The surface covered by the binder comprised a largely hydrophobic helical face, an adjoining strand and nearby loops of a bacterial DUF4365 domain-containing protein. The 68-residue minibinder lay against it through its second and third helices. All structures and binding outcomes described here were computational predictions, not measurements.

Target sequence: MNNLNVLNVEKRRKAGHYEILGETYAKLEFFENGWNPYSRFLDIDKVDLIVRRRDSKKSVYKEIQVKYGKLYECTSKWEKALFDVTSWRFFKESEFDEFVDDPNFFIAYVLSDEKSYKGDIFIFPARAFSNLLHSAIRSKDKVKVYISRLCGSNDWVLRKVHNFSTIDNNTTINVSQFHRNFKLLLG

Starting binder sequence: MSILEKIAKFISRYGGSNNQELLILLERIFKSIIKKESKGRTPEEVIKLQEKYNGPFFKILRILLKRS

Computed backbone of the complex, before any changes:
Amino acid sequence: MNNLNVLNVEKRRKAGHYEILGETYAKLEFFENGWNPYSRFLDIDKVDLIVRRRDSKKSVYKEIQVKYGKLYECTSKWEKALFDVTSWRFFKESEFDEFVDDPNFFIAYVLSDEKSYKGDIFIFPARAFSNLLHSAIRSKDKVKVYISRLCGSNDWVLRKVHNFSTIDNNTTINVSQFHRNFKLLLG
Amino acid sequence: MSILEKIAKFISRYGGSNNQELLILLERIFKSIIKKESKGRTPEEVIKLQEKYNGPFFKILRILLKRS
Repeated sequence: MNNLNVLNVEKRRKAGHYEILGETYAKLEFFENGWNPYSRFLDIDKVDLIVRRRDSKKSVYKEIQVKYGKLYECTSKWEKALFDVTSWRFFKESEFDEFVDDPNFFIAYVLSDEKSYKGDIFIFPARAFSNLLHSAIRSKDKVKVYISRLCGSNDWVLRKVHNFSTIDNNTTINVSQFHRNFKLLLG
Repeated sequence: MSILEKIAKFISRYGGSNNQELLILLERIFKSIIKKESKGRTPEEVIKLQEKYNGPFFKILRILLKRS
């Protein structure tokens, strides 16, 4: 019984799967937080969504790239001492450098586990996210971005190094200010 | 009721899939409908077309997310 279910899961498309989930969750979150979302049917390069401020007499639009990160429960002893959940993925360090001066470009970083979405979305101004990529752990020609939640806390951090026992400015950057902070879209 | 709402209710009633699989299916159906109806339209017309379906679509999403 479990072997048949495992085979079905392994045959499922996984890359497009997560991209669609991220966009769907982000669209709902923007809608619930006062922005009308529009999907990239509009043939806009590197922009997954355009969001327009609802109930505003001025036309206020923001450009959104959506990133999805899968949440895992921490399993190693050192990680479990510090974090309850984590996500990691690779980025090119310079991926967003061209947008750092665009105050209307944002990254919506959506985290969910395999079973459900629990509201973990981060709104990053392009400059803020680009700065995070430049501080992330290097791995060959890419950076490995770990976003982890502290045990017993609502705090989220990006890891600057591997294998540490103390949370401080040498080991992490606190990113909690971006968690569910849709007010950042307004400047 | 839009076709998206009818499909979501059917799948929810008989669903053997988790909510994430239903969300993916609904998103793909939504995009397929918009892509088909947007042929020959200006970008502004495509935005207005999406607004037509956004209300029903997000109503369905709220229902599915509350189930999880």

Initially, binder helix 2 ran along target His17, Ile20, Leu21 and Tyr25 and reached Phe41, while helix 3 covered target Leu28, Phe31, Pro37 and Tyr38. Each candidate introduced one or more swaps into the best binder so far, the incumbent, and was compared with it.

The first candidate combined p.Glu27Asp, p.Ile34Lys, p.Glu51Ala and p.Asn54Ser, which were predicted to weaken binding. No reliable complex was obtained. In the starting design, binder Glu27 had formed a salt bridge with target Lys27, Ile34 had rested on target Phe41, Glu51 had engaged target Tyr38 and Arg52, and Asn54 had hydrogen-bonded to the backbone of target Pro37. Shortening the polar side chains and replacing a hydrophobic one with a charge could each have contributed.

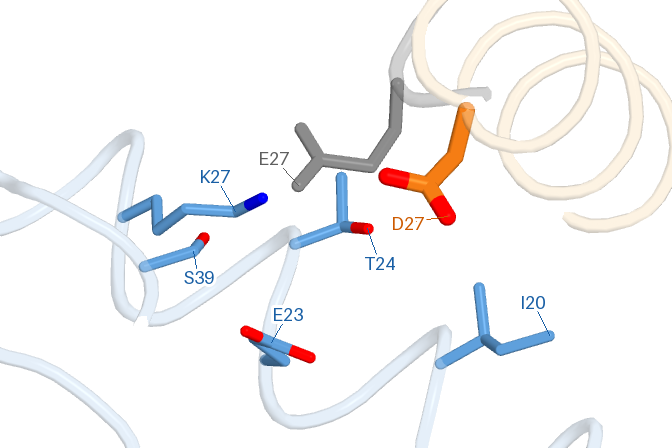
The p.Glu27Asp swap near target Ile20, Glu23 and Lys27, with the old side chain in gray, the new one in orange and target residues in blue. Dashes in these pictures mark polar contacts in a single prediction; some don't hold up in repeat predictions, and the text doesn't count them.

The predicted outcome for p.Ile3Leu, with the incumbent as the point of comparison, was a wash. Neither isomer at this helix 1 position made a persistent contact with the target, and the swap was not kept.

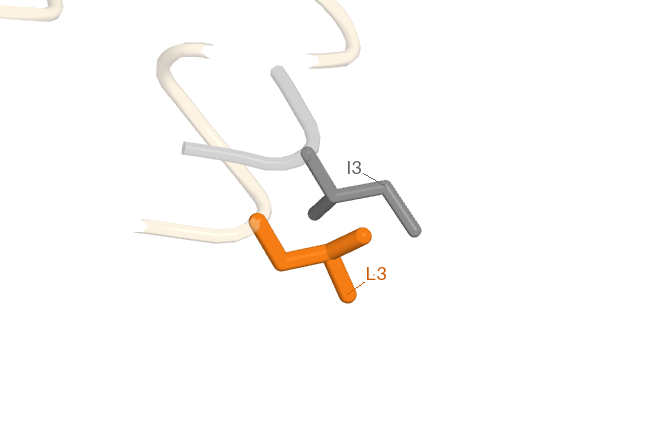
The p.Ile3Leu swap, with no target residue close enough to be drawn.

In the presence of p.Asn54Met, modelled binding appeared enhanced. The asparagine in helix 3 had offered a hydrogen bond to the backbone of target Pro37, whereas methionine lay against target Phe31, Asn36, Pro37 and Tyr38. A flexible nonpolar side chain probably filled this partly aromatic site well enough to outweigh the lost bond. This candidate became the incumbent.

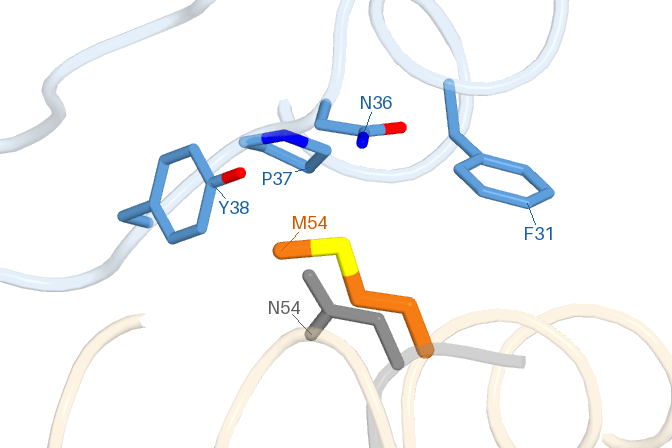
The p.Asn54Met swap beside target Phe31, Asn36, Pro37 and Tyr38.

Predicted binding after p.Leu23Ala, p.Ile24Val, p.Glu27Val and p.Ile34Phe, all in helix 2, was worse than that of the incumbent. Binder Ala23 no longer reached target Tyr25, Phe34 did not retain the contact with target Phe41, and Val27 touched target Ile20 but could not pair with target Lys27. Binder Val24 kept the same partners as isoleucine. Elsewhere, binder Leu61 left target Thr24, while binder Arg67 met target Glu29 and Tyr117 but approached the like-charged Arg180. The losses plausibly outweighed the gains, although no swap was isolated.

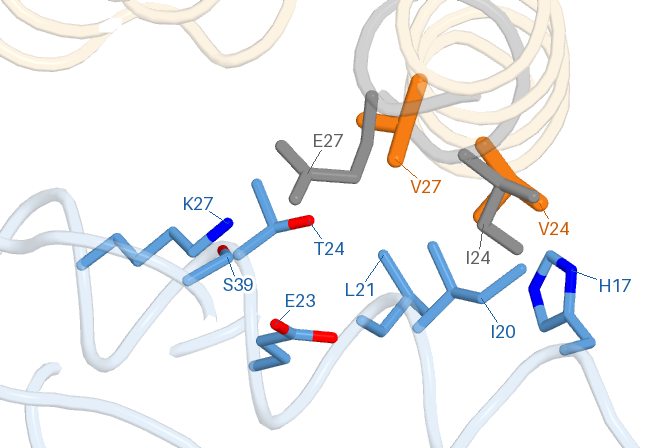
The p.Ile24Val and p.Glu27Val swaps near target His17, Ile20, Leu21, Glu23 and Lys27.

The p.Lys31Arg swap was predicted to leave binding essentially as it was. Lysine and arginine at this helix 2 position both formed a salt bridge with target Glu23, suggesting that either positive group could serve. Lysine was retained.

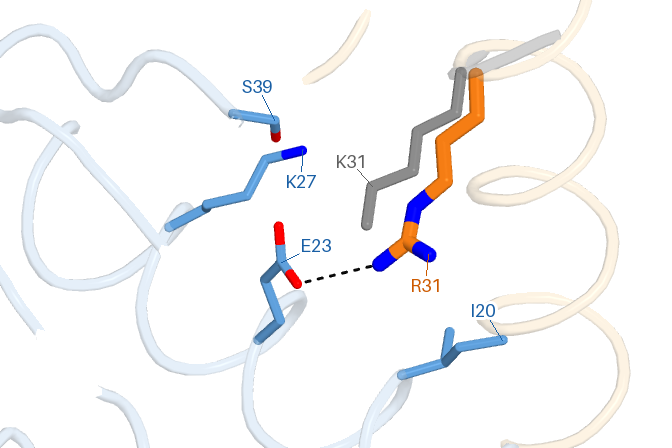
The p.Lys31Arg swap near target Ile20, Glu23, Lys27 and Ser39.

For p.Gln20His, the computed result against the incumbent was a loss. Binder Gln20, early in helix 2, had contacted target Leu21 and hydrogen-bonded to target Tyr25 and the backbone of Asp113. Histidine preserved the Leu21 and Tyr25 interactions, moved its backbone bond to target Glu114, and leaned on Glu114 and Lys115. The rigid ring may have fitted this loop less well than the flexible amide, but the contacts alone did not explain the decline.

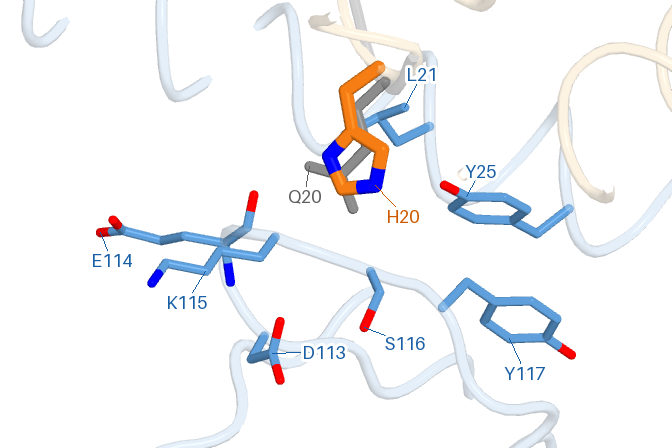
The p.Gln20His swap beside target Leu21, Tyr25, Asp113, Glu114 and Lys115.

With p.Phe58Leu in place, modelled binding appeared unaffected. The phenylalanine in helix 3 had lain among target Lys27, Leu28, Phe31 and Pro37; the smaller leucine reached only Leu28 and Phe31. Target Phe41 also exchanged binder Ile34 for Ile47 as a partner. An aromatic ring therefore seemed dispensable at position 58, but the incumbent stood.

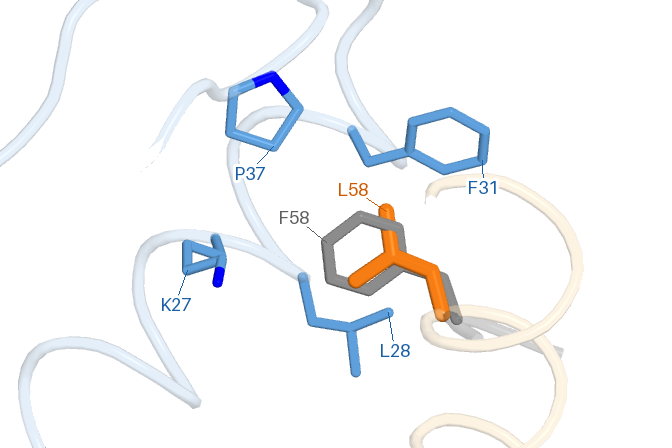
The p.Phe58Leu swap among target Lys27, Leu28, Phe31 and Pro37.

Expected binding after p.Asn18Ser was on par with that of the incumbent. The position lay in the loop preceding helix 2, where neither polar side chain engaged the target consistently. Asparagine was kept.

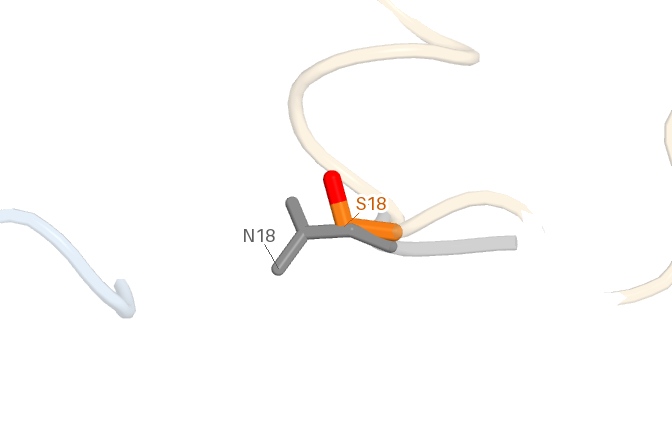
The p.Asn18Ser swap, with no target residue near enough to be shown.

Together, p.Gln20Asp, p.Ile24Val, p.Lys31His and p.Gln50Thr were predicted to weaken binding severely. The binder could not be placed with confidence. At stake were the hydrogen bonds of binder Gln20, the salt bridge from binder Lys31 to target Glu23, and the bond from binder Gln50 to the backbone of target Ser39. The shorter replacements may have failed to reach these partners, and aspartate would have brought negative charge toward target Asp113 and Glu114. The role of Val24 could not be separated.

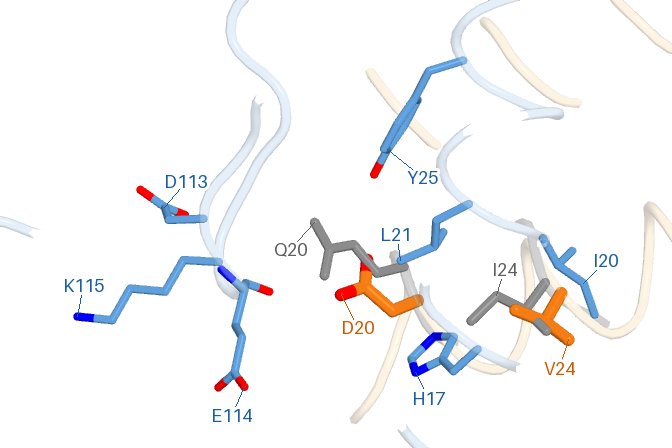
The p.Gln20Asp and p.Ile24Val swaps near target His17, Ile20, Leu21, Tyr25 and Asp113.

Set against the incumbent, the predicted outcome for p.Phe58Trp was a loss. No dependable binding arrangement emerged, so the new contacts could not be read. Since the site formed by target Lys27, Leu28, Phe31 and Pro37 had accepted both phenylalanine and leucine, the larger indole was probably too bulky.

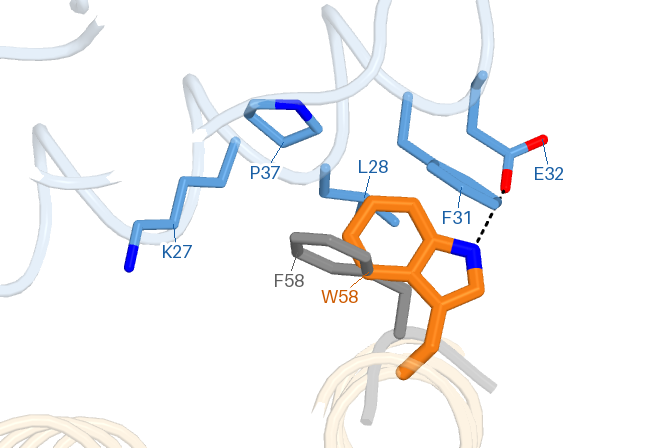
The p.Phe58Trp swap near target Lys27, Leu28, Phe31 and Pro37.

In the presence of p.Ile24Val, p.Phe30Tyr, p.Pro43Glu and p.Lys48Glu, computed binding appeared enhanced. Binder positions 43 and 48, in helix 3, had previously made no lasting target contact. Now Glu43 formed a salt bridge with target Arg40 and rested on target Ile50, while Glu48 paired with target Arg52. Binder Val24 still met target His17, Ile20 and Leu21, and Tyr30, like phenylalanine, only grazed the surface. Binder Lys35 gained target Phe41, and binder Leu65 lost target Tyr25. Charge complementarity with the arginines was a plausible explanation, though no individual swap could be credited. All four were carried forward in the new incumbent.

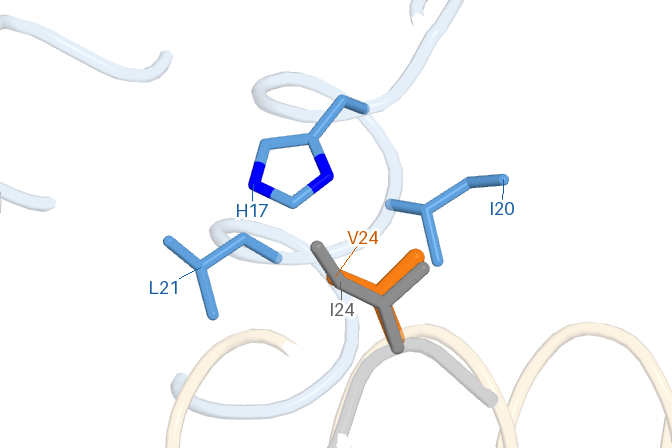
The p.Ile24Val swap beside target His17, Ile20 and Leu21.

Predicted binding after p.Phe58Leu, applied to this updated sequence, was better than that of the incumbent. This time leucine preserved the full set of phenylalanine's partners: target Lys27, Leu28, Phe31 and Pro37. Binder Glu27 additionally settled against target Lys27, binder Lys59 reached target Phe31, and binder Leu61 shifted from target Thr24 to Leu28. The smaller side chain may have allowed a closer fit, although its earlier neutral result indicated that any benefit depended on the surrounding sequence. The candidate became the incumbent.

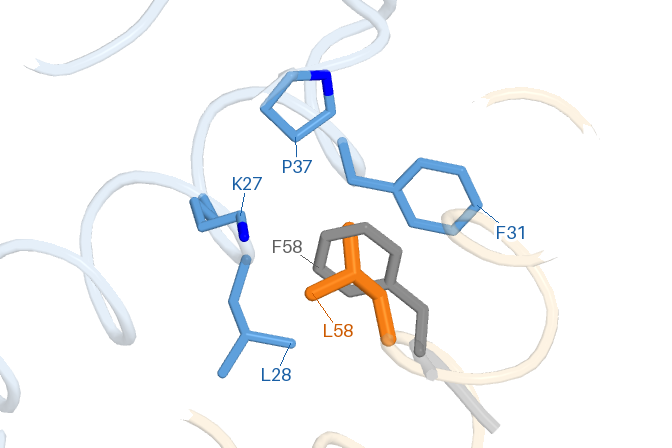
The p.Phe58Leu swap surrounded by target Lys27, Leu28, Phe31 and Pro37.

The combination of p.Lys31Asn, p.Ile47Glu, p.Gln50Thr and p.Met54Tyr was predicted to weaken binding greatly. It yielded no trustworthy complex. Binder Asn31 lacked the charge to pair with target Glu23, and Glu47 put a carboxylate where isoleucine had covered target Tyr38 and Ile50. Binder Thr50 may have been too short to bond with target Ser39, and Tyr54 too rigid for the space beside target Phe31 and Pro37. Any of these could have been responsible.

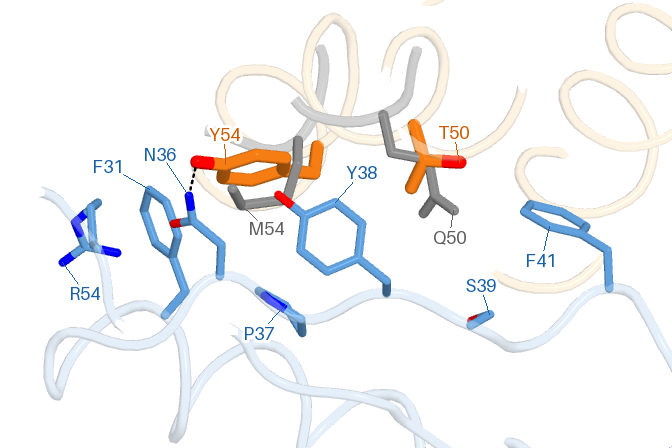
The p.Met54Tyr and p.Gln50Thr swaps near target Phe31, Asn36, Pro37, Tyr38 and Ser39.

For p.Leu61Val, the modelled outcome relative to the incumbent was a wash. Valine in helix 3 kept the contact with target Leu28 and added Thr24. Small rearrangements went both ways: binder Glu27 gained a hydrogen bond to target Thr24 and binder Leu23 met target Leu21, while binder Lys59 left target Phe31. Either branched hydrophobic residue seemed adequate, and leucine remained.

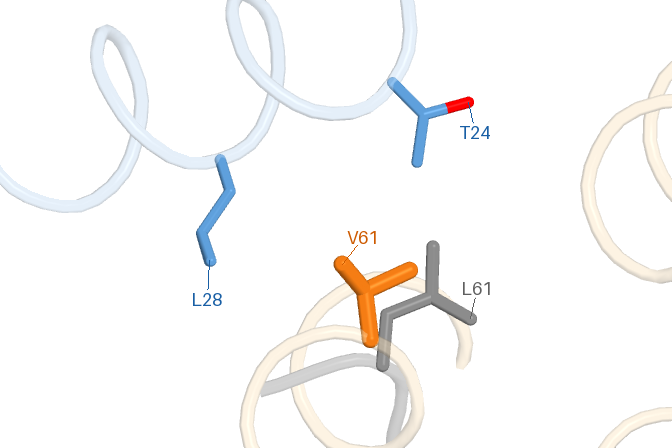
The p.Leu61Val swap beside target Thr24 and Leu28.

With p.Lys31Arg introduced into the current incumbent, predicted binding again appeared unaffected. Arginine maintained the salt bridge to target Glu23 and the contact with target Phe41, touching target Ile20 instead of Ser39. Binder Glu27 no longer lay close to the like-charged target Glu23, but no net benefit followed, and the swap was set aside.

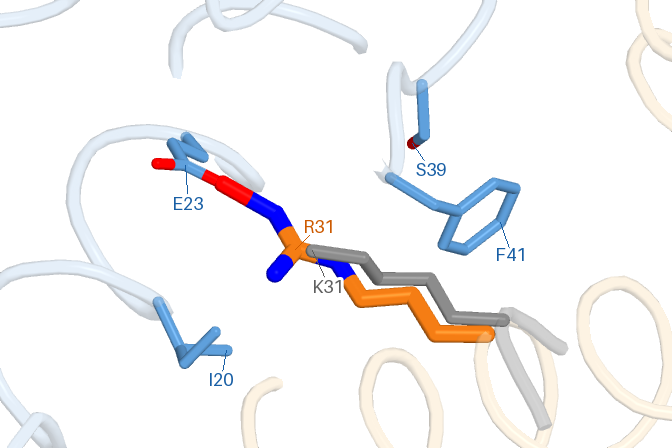
The p.Lys31Arg swap near target Ile20, Glu23, Ser39 and Phe41.

Computed binding after p.Glu27Met, p.Ile47Leu, p.Gln50Arg and p.Leu58Lys was far worse than that of the incumbent. The position of the binder was left uncertain. Binder Met27 could not form the salt bridge with target Lys27, and Lys58 would have placed a positive charge beside that same lysine and against target Leu28 and Phe31. Binder Leu47 and Arg50 both altered side chains that had covered target Tyr38. Burial of charge was a plausible cause but was not tested alone.

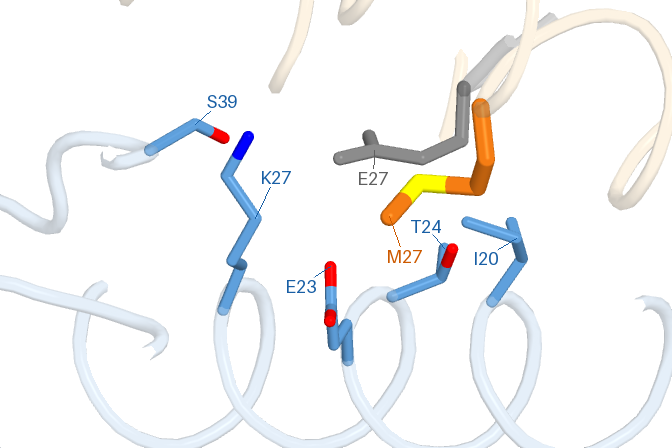
The p.Glu27Met swap, with the variant laid onto the earlier design's pose, near target Ile20, Glu23 and Lys27.

Jointly, p.Glu21Arg, p.Tyr30Ser, p.Glu51Ala and p.Leu61Gly were predicted to weaken binding sharply. No credible placement was found. Binder Glu21 had paired with target Arg13, which an arginine would be expected to repel. Binder Ala51 could neither hydrogen-bond to target Tyr38 nor pair with target Arg52, while Gly61 removed the side chain facing target Leu28 and may have destabilized helix 3. Binder Tyr30 had made only marginal contact. The individual effects remained unresolved.

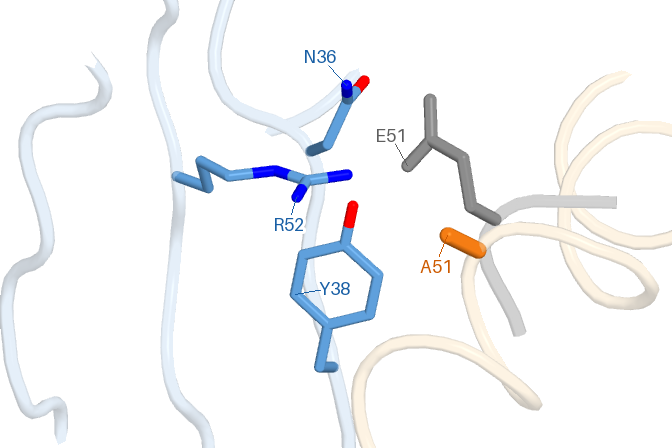
The p.Glu51Ala swap near target Asn36, Tyr38 and Arg52.

The predicted outcome for p.Leu23Lys, compared with the incumbent, was a large loss. Lysine at this helix 2 position still lay against target Tyr25, as leucine had. In helix 3, binder Lys59 lost target Phe31, Leu61 moved from target Leu28 to Thr24, and Leu65 took up target Leu28. These modest shifts did not account for the size of the effect; a charged group may have been costly to accommodate on the hydrophobic face. The incumbent was retained.

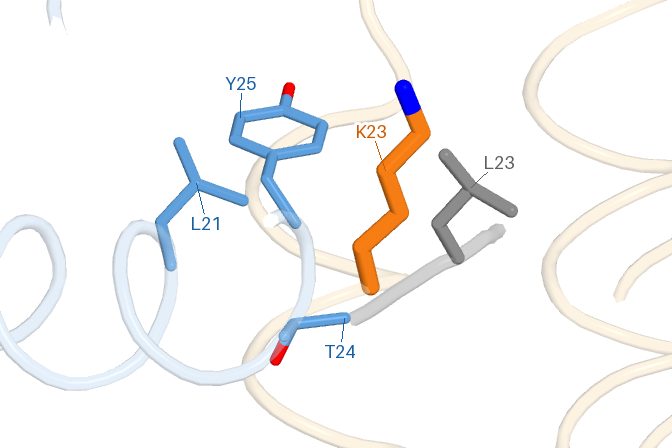
The p.Leu23Lys swap near target Leu21, Thr24 and Tyr25.

The best design overall carried p.Ile24Val, p.Phe30Tyr, p.Pro43Glu, p.Lys48Glu, p.Asn54Met and p.Phe58Leu. Its predicted binding was far better than that of the starting design, and its interface was modelled with confidence.

Final binder sequence: MSILEKIAKFISRYGGSNNQELLVLLERIYKSIIKKESKGRTEEEVIELQEKYMGPFLKILRILLKRS

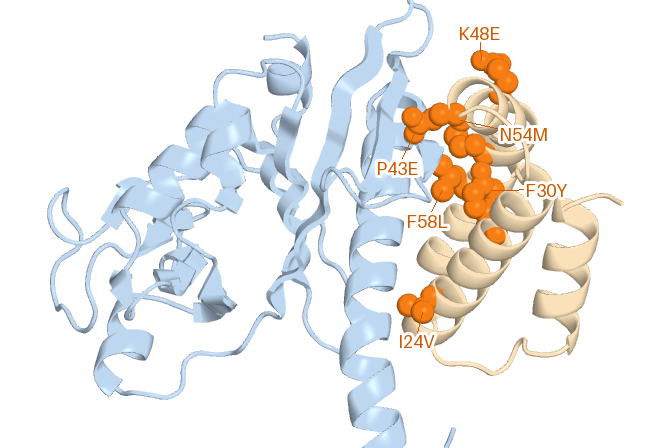
The whole final complex, with the target in pale blue, the binder in pale orange and the side chains that differ from the start as orange spheres.

Taken together, the predictions favored medium-sized nonpolar side chains over the target's hydrophobic face. These were methionine at binder position 54 and leucine at 58, around target Leu28, Phe31 and Pro37; leucine at 23, against target Tyr25; and leucine or valine at 61, against target Leu28. Binder Val24 covered target Ile20 and Leu21, and binder Ile47 covered target Tyr38. Among polar contacts, glutamine was preferred to histidine at binder position 20, and the best design retained binder Gln50 against the backbone of target Ser39.

Around this core, the favored design matched the target's charges, with binder Glu21 facing target Arg13, Glu27 facing target Lys27, Glu43 facing target Arg40, and Glu48 and Glu51 facing target Arg52, although none of these pairings was tested alone. Lysine or arginine served equally at binder position 31, opposite target Glu23, and conservative swaps at positions 3 and 18 made little difference. The predictions argued most directly against lysine at binder position 23, tryptophan at 58 and histidine at 20. On the weaker evidence of combined swaps, they also disfavored burying charges, removing salt bridges and shortening the polar side chains that reached the target.